Designing a helical minibinder against ribosomal protein uL23

A surface that mixes hydrocarbon with charge poses a chemical problem: a binder must shield the nonpolar side chains from water while leaving the nearby polar groups with partners. The site considered here, on large ribosomal subunit protein uL23 from the Patescibacteria group, is such a surface. All structures and binding outcomes below are computational predictions, and none has been measured.

Target sequence: MNSVLKKPILTEKTMQLASRGVFTFEVDAQADKRRIAGSVAGMYKVSVREVRTVIMHGKSRRTGKRRSVIRKPDWKKAFVRLADGQTIDAFQIGQADEKK

Starting binder sequence: HHDDEGLSPEEIRRRRIIRRLRKLMRKIGQKIFASNLRIQQTKKAGEGEENKKMIKLLRKIIKLLKEIIEILKEIVRLLQ

Folding the sequences together gives this model.
Amino acid sequence: MNSVLKKPILTEKTMQLASRGVFTFEVDAQADKRRIAGSVAGMYKVSVREVRTVIMHGKSRRTGKRRSVIRKPDWKKAFVRLADGQTIDAFQIGQADEKK
Amino acid sequence: HHDDEGLSPEEIRRRRIIRRLRKLMRKIGQKIFASNLRIQQTKKAGEGEENKKMIKLLRKIIKLLKEIIEILKEIVRLLQ
Repeated sequence: MNSVLKKPILTEKTMQLASRGVFTFEVDAQADKRRIAGSVAGMYKVSVREVRTVIMHGKSRRTGKRRSVIRKPDWKKAFVRLADGQTIDAFQIGQADEKK
Repeated sequence: HHDDEGLSPEEIRRRRIIRRLRKLMRKIGQKIFASNLRIQQTKKAGEGEENKKMIKLLRKIIKLLKEIIEILKEIVRLLQ
């Protein structure tokens, strides 16, 4: 069975979102919000409040002198909000006190 | 002292070190995720003794990776 969650997206922006309870993943492009929520909840034993998704279109790139275009596959980004006080361990790397 | 172009060579070096440390922590975060994913996949493969040993090892790896992250966070805090 293919995993719905492909990888965590770990950037400065997404780490800021993680401090606010929103965890960002690359997911299977065919996965709907319900499946994404179930995968996160099952993998980390957490309560998912909300899932938002965005289809990310791959950059088109010209190759060679023929001007052929290679389009990278679309991928889906998911923003997963957890219940208050819950976290995902892969994102704990940037949860230094940003503000207090 | 005022804008970014006025930073001393020592402060530039310090910022570069902090950036490298944060990049390393992000790589460790990716490995924590991969290890958790492997645990879930191993559970679905069956409950044999070899699978149980693999899961236990992966959990130990995750624990060690988290300990490394905490050390790196402390180093970053001390450099700031």

The binder's first helix supplies most of the interface, running past the target's Ile93 and Leu10, across Pro8 and Phe25, and on to Met43. Its second helix meets target Asp89, Gln92 and Ile93. Each design makes substitutions in the running best, initially the starting binder, and is compared with it.

The first design is Leu37Phe, at a first-helix position where leucine packs against target Met43. It underperforms the running best in silico by a wide margin and is set aside. No reliable complex is predicted, so the reason is uncertain, but a rigid aromatic ring may fit poorly where leucine sat.

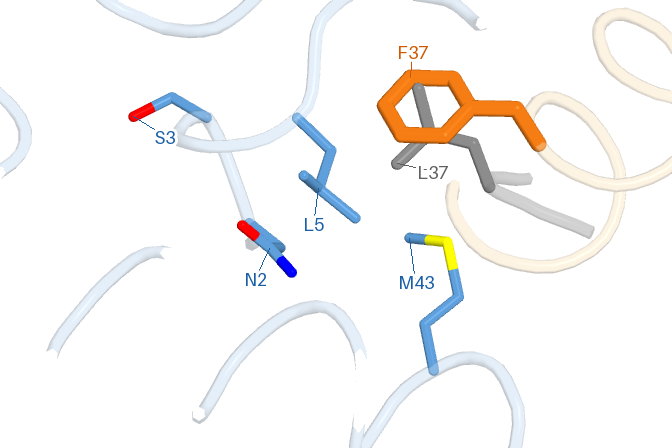
Leu37Phe near target Ser3, Leu5 and Met43, with the old side chain gray, the new one orange and target residues blue. The close-ups each come from a single predicted structure, whose polar contacts are dashed; the text follows the consensus of the predictions, so the two can differ.

Gly29Lys, Asn36Trp and Leu37Asn come together in the first helix. Gly29 grazes target Leu10, Ala90 and Ile93, Asn36 hydrogen-bonds to target Asp89, and Leu37 rests on target Met43. The combination severely underperforms in silico and is dropped. Its placement on the target is unresolved. Added bulk at 29 or 36 could be responsible, as could the loss of leucine.

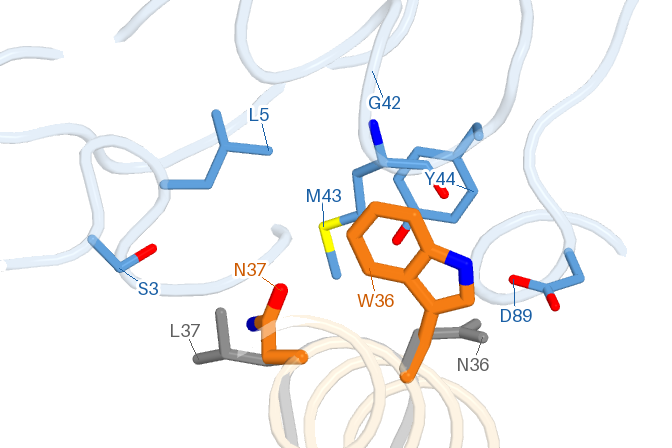
Asn36Trp and Leu37Asn, laid onto the earlier design's pose, near target Met43, Tyr44 and Asp89.

The next design combines Gly29Asn, Gln30Asn and Phe33Ala. Beside the lightly touching Gly29, Gln30 packs on target Pro8 and Leu10 and hydrogen-bonds to the Pro8 backbone, while Phe33 lies against target Leu5, Lys6, Lys7, Pro8 and Phe25. In silico, this design also underperforms greatly, and no dependable binding mode emerges. Removing the broadly engaged ring is a plausible cause, though the substitutions cannot be separated.

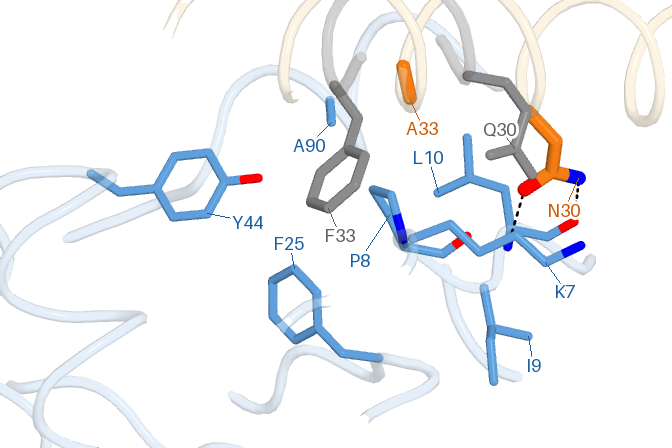
Phe33Ala and Gln30Asn near target Lys7, Pro8, Leu10 and Phe25.

Phe33Leu, made alone, replaces that ring on the target's Pro8 and Phe25 patch with a branched aliphatic group. It underperforms heavily in silico, leaving the starting binder as the running best. The complex again cannot be modelled with confidence. Since leucine is also nonpolar, the size and flat shape of phenylalanine probably matter.

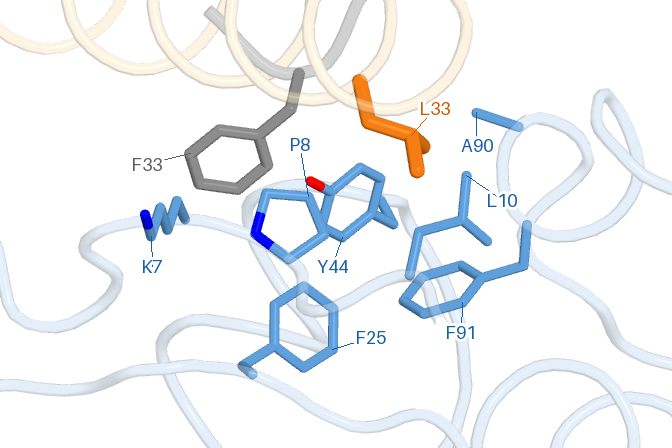
Phe33Leu near target Lys7, Pro8, Phe25 and Tyr44.

Gly29Ile adds a side chain where the binder only brushes target Leu10, Ala90 and Ile93. The design underperforms in silico and is not kept. Isoleucine does pack against those residues, but binder Ile32 and Lys66 lose their packing on target Asp89, and Asn36 loses its hydrogen bond to it. The branched side chain may act as a wedge, making local contact at the expense of the fit further along.

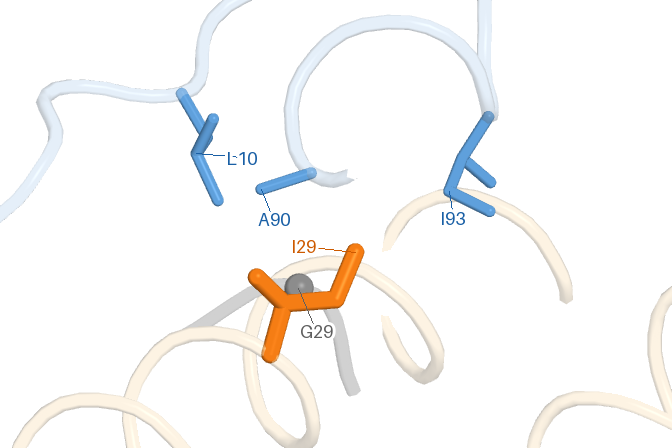
Gly29Ile beside target Leu10, Ala90 and Ile93.

Arg26Lys exchanges one positive residue for another at a first-helix position that packs on target Leu10 and Ile93. This design outperforms in silico and becomes the running best. Lysine touches the same residues, so the contacts do not explain the gain. Its slimmer end may be easier to accommodate beside nonpolar groups than a guanidinium.

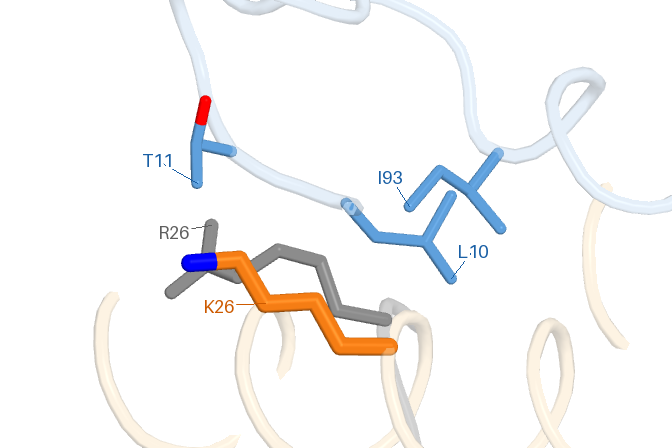
Arg26Lys near target Leu10, Thr11 and Ile93.

Lys66Arg makes the opposite exchange in the second helix, where lysine packs against target Asp89 and forms a salt bridge with it. The result underperforms in silico, and Lys66 stays. Arginine preserves both interactions, leaving no evident cause. Matching the charge is apparently not the whole requirement.

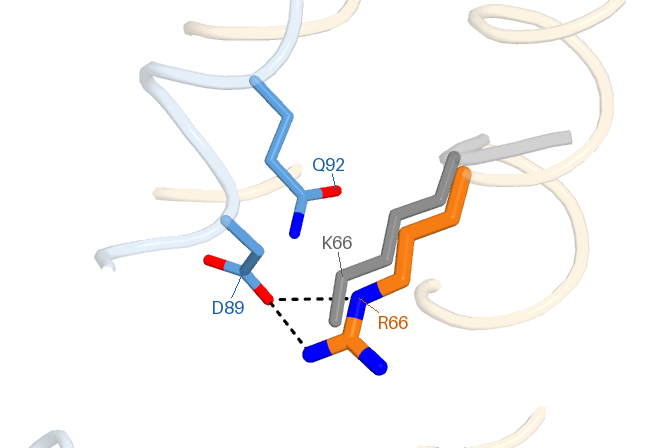
Lys66Arg near target Asp89 and Gln92.

Asn36His alters a residue that, in the running best, hydrogen-bonds to target Asp89 and packs on target Met43 and Tyr44. In silico it outperforms, and it is carried forward with Lys26. Histidine retains those contacts and also packs against Asp89. An imidazole plausibly suits this boundary because it offers a flat face to the nonpolar neighbours and a hydrogen-bond donor to the carboxylate.

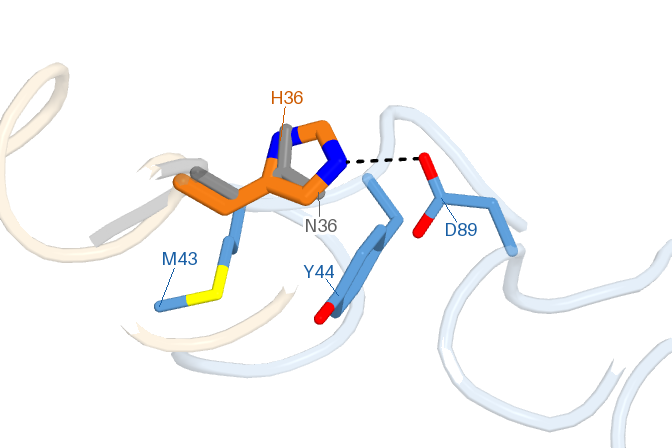
Asn36His among target Met43, Tyr44 and Asp89.

Gln30Trp, Ile32Asp and His36Arg are then made together. Gln30 contacts target Pro8 and Leu10, Ile32 packs on target Asp89 and Ala90, and His36 links target Asp89 with Met43 and Tyr44. The design underperforms drastically in silico and is discarded. No trustworthy arrangement is predicted. Aspartate at 32 could repel target Asp89, but either of the larger side chains might also disturb the fit.

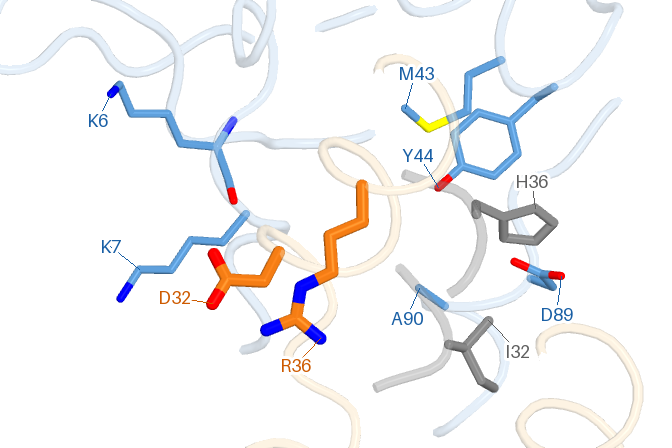
His36Arg and Ile32Asp, laid onto the earlier design's pose, near target Met43, Tyr44, Asp89 and Ala90.

Lys73Gln removes a charge from the second helix, where lysine hydrogen-bonds to the backbone of target Gln92 and packs on Ile93. It underperforms the running best in silico and is not adopted. Glutamine keeps the hydrogen bond but loses the packing, which suggests that lysine's longer hydrocarbon stem contributes something in this particular binder.

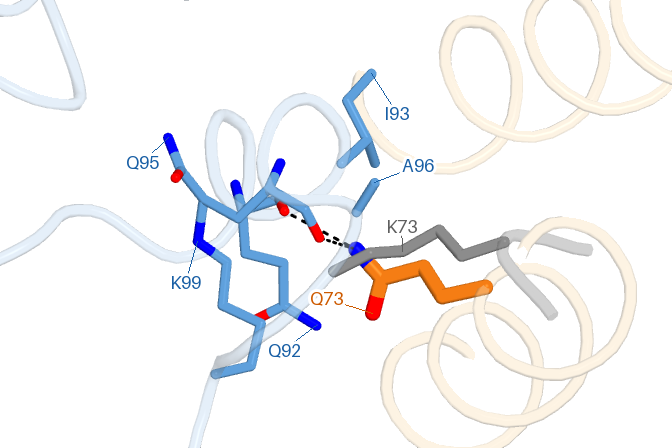
Lys73Gln near target Gln92, Ile93 and Gln95.

Another design joins Met25Trp, Phe33Ile and Lys66Asn. Binder Met25 packs on target Ile93, Phe33 covers the target's Pro8 and Phe25 patch and now reaches Met43, and Lys66 pairs with target Asp89. This set underperforms by a large margin in silico, and the running best is unchanged. The prediction gives no credible complex. Losing the ring fits the earlier results at 33, although the missing positive charge and bulky tryptophan may contribute.

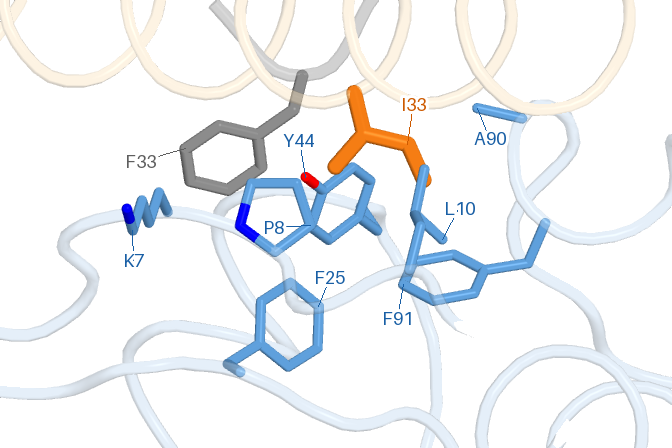
Phe33Ile near target Lys7, Pro8, Phe25 and Tyr44.

Gln30Asn, now alone, shortens the side chain that packs on target Pro8 and Leu10 and bonds to the Pro8 backbone. The design performs about level with the running best in silico, and Gln30 is retained. Asparagine loses the hydrogen bond and only skims target Lys7, Pro8 and Leu10. Glutamine's contacts therefore seem dispensable, perhaps because the backbone group is served about as well by water.

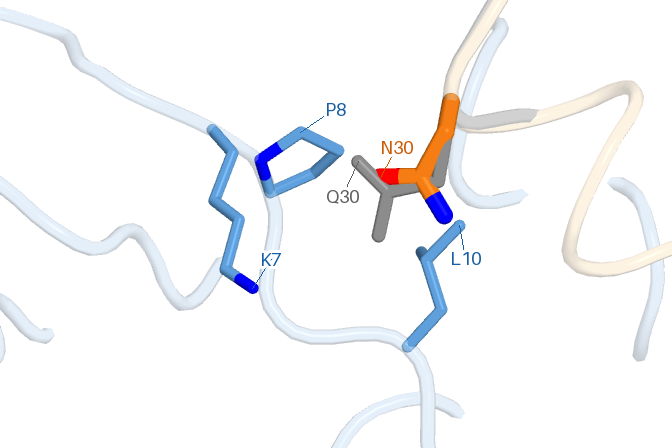
Gln30Asn near target Lys7, Pro8 and Leu10.

Leu37Ser puts a small polar residue in place of the leucine against target Met43. It underperforms in silico and is left behind. Serine hardly reaches Met43, and binder Gln30 also loses its contacts with target Pro8 and Leu10. A side chain this short may offer too little contact to steady the helix.

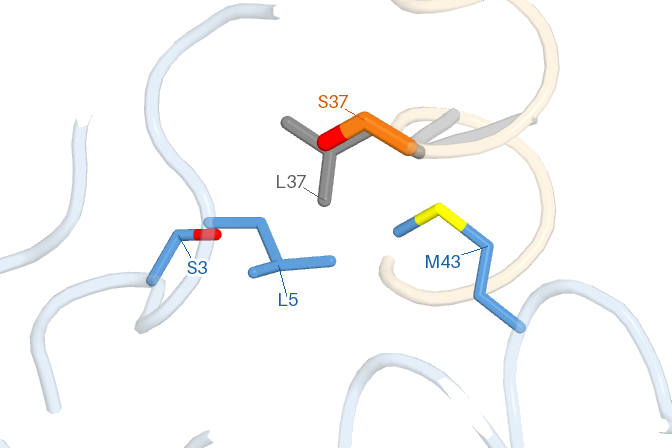
Leu37Ser near target Ser3, Leu5 and Met43.

Met25Leu, Gln30His and Leu37Arg change the first helix where it meets, respectively, target Ile93, the target's Pro8 and Leu10, and target Met43. Together they outperform in silico, and all three enter the running best. Leu25 still packs on Ile93, and His30 packs on Pro8 and Leu10 without the backbone hydrogen bond. Arg37 trades Met43 for hydrogen bonds to target Ser3 and the backbone of target Lys6, while binder Arg22 gains a salt bridge to target Asp97. Arginine's reach to new polar partners is a possible explanation, but no substitution can be credited individually.

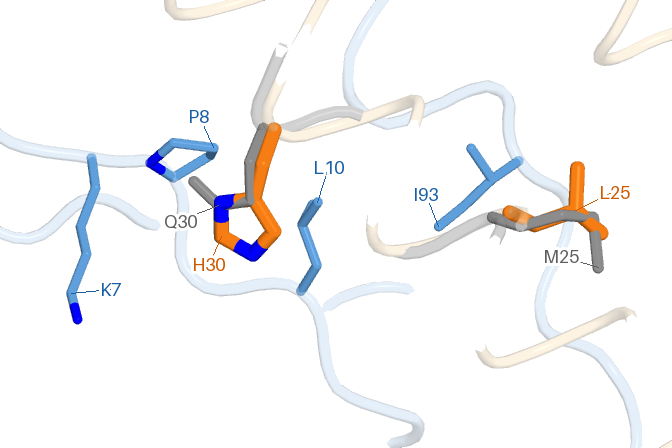
Gln30His and Met25Leu near target Pro8, Leu10 and Ile93.

Val76Ile enlarges a second-helix residue that has no persistent contact with the target. In silico the design roughly matches the running best, which keeps Val76. Isoleucine likewise stays clear of the target. The salt bridge from binder Arg22 to target Asp97 disappears, suggesting that it adds little to predicted binding.

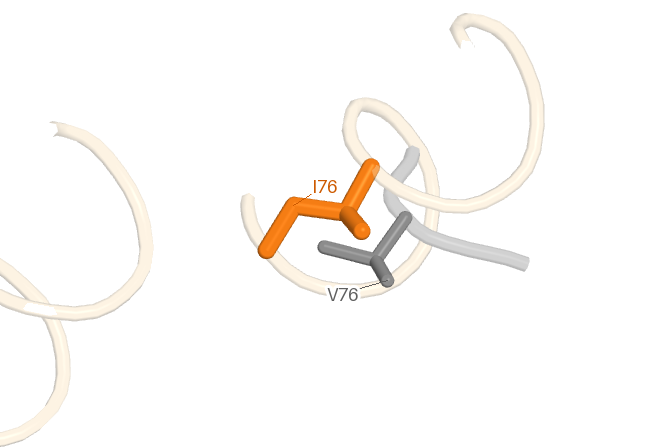
Val76Ile, with no target residue close enough to be drawn.

Lys73Gln returns in the updated binder, where lysine still bonds to the target's Gln92 backbone and packs on Ile93. This time it neither outperforms nor underperforms appreciably in silico, and Lys73 remains. Glutamine again keeps only the hydrogen bond. The same local change thus has a different outcome, for reasons the contacts do not reveal. The value of that packing may depend on the rest of the interface.

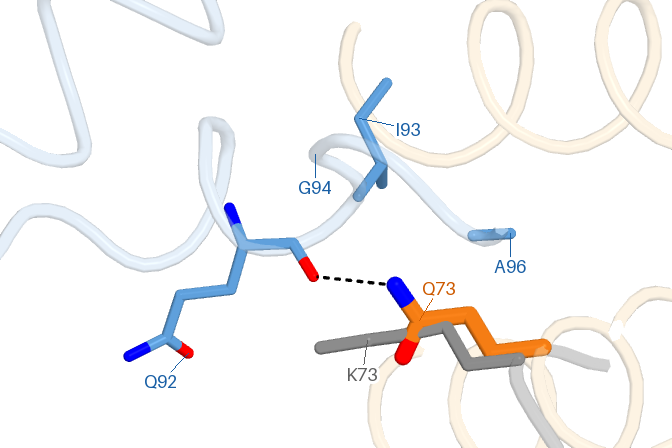
Lys73Gln near target Gln92, Ile93 and Gly94.

His36Met places a flexible thioether where histidine packs on target Met43, Tyr44 and Asp89 and hydrogen-bonds to the last. The design underperforms sharply in silico, so His36 is kept. No convincing complex is obtained. Methionine cannot donate the hydrogen bond that both asparagine and histidine supply, and may leave the target's carboxylate covered but poorly satisfied.

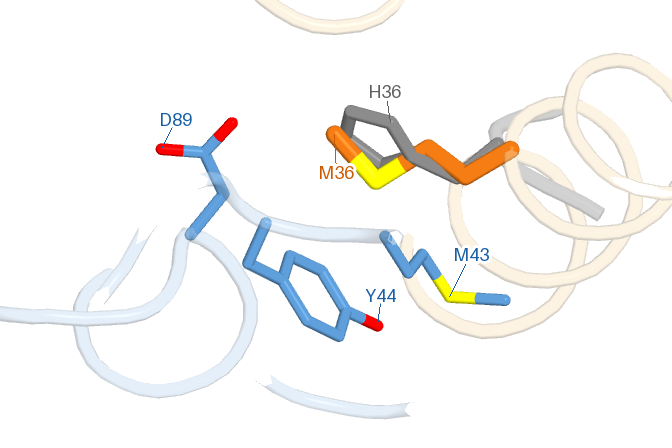
His36Met near target Met43, Tyr44 and Asp89.

Phe33Leu is also revisited, with the ring now resting on target Leu5, Lys6, Lys7, Pro8, Phe25 and Met43. Once more it underperforms by far in silico and is rejected. Here a complex is predicted: leucine keeps Lys7, Pro8 and Phe25 and gains target Tyr44, but loses Leu5, Lys6 and Met43. Binder Arg22 also loses its salt bridge. Leucine appears too small to span the patch.

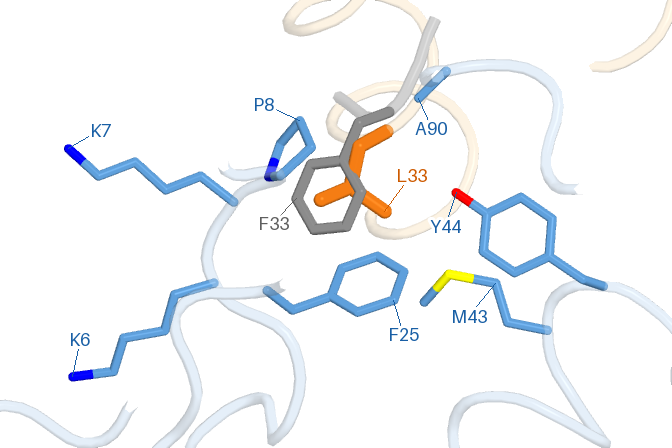
Phe33Leu among target Lys7, Pro8, Phe25, Met43 and Tyr44.

Gly29Ala adds a methyl group where glycine lightly touches target Leu10, Ala90 and Ile93. Its performance in silico is essentially unchanged, and Gly29 stays. Alanine packs on Ala90 and Ile93, and binder Lys26 gains a hydrogen bond to the target's Leu10 backbone. However, binder Ile32 leaves Ala90 and the Arg22 salt bridge is lost. A methyl seems to fit where isoleucine was disruptive, with gains and losses roughly balancing.

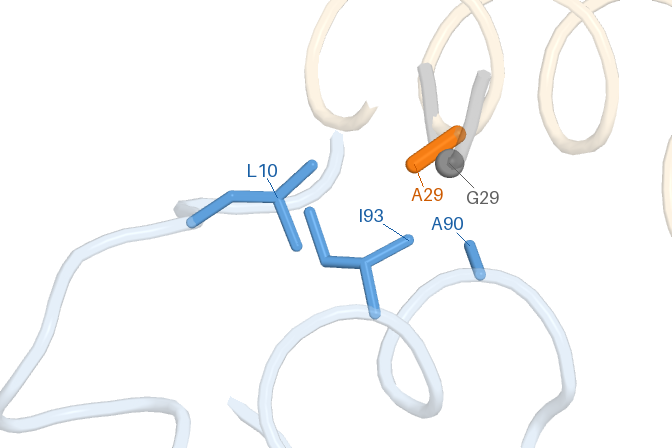
Gly29Ala beside target Leu10, Ala90 and Ile93.

The best design overall carries Met25Leu, Arg26Lys, Gln30His, Asn36His and Leu37Arg. It far outperforms the starting binder in silico, and its interface is predicted with confidence.

Final binder sequence: HHDDEGLSPEEIRRRRIIRRLRKLLKKIGHKIFASHRRIQQTKKAGEGEENKKMIKLLRKIIKLLKEIIEILKEIVRLLQ

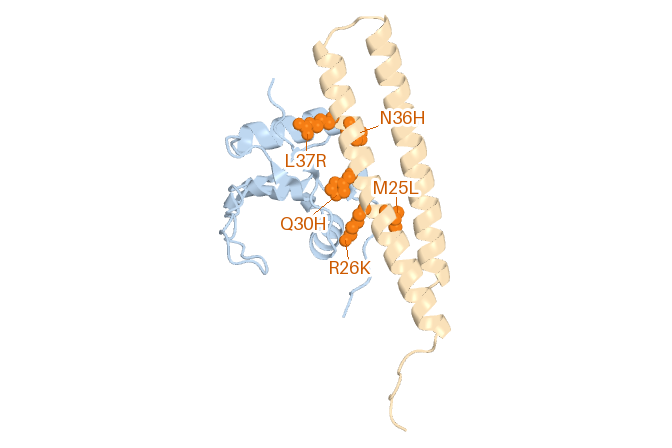
The final complex, with the target pale blue, the binder pale orange and the side chains that differ from the start as orange spheres.

The predictions favor an interface centred on binder positions 33 and 36. Phenylalanine at 33 spans the target's Pro8 and Phe25 patch, and histidine at 36 packs on target Met43 and Tyr44 while donating a hydrogen bond to Asp89. That target aspartate also receives packing from binder Ile32 and a salt bridge from position 66, where lysine is preferred to arginine. Target Ile93 is covered by the hydrocarbon portions of binder Leu25, Lys26, Ile69 and Lys73, with lysine again preferred to arginine at 26.

Position 29 is best kept as glycine or alanine. Position 30 is more tolerant, and position 37 accepts leucine for packing or, in the combination tested, arginine for hydrogen bonding. The predictions argue against a smaller aliphatic residue at 33, a side chain with no donor at 36, bulk at 29, and phenylalanine or serine at 37.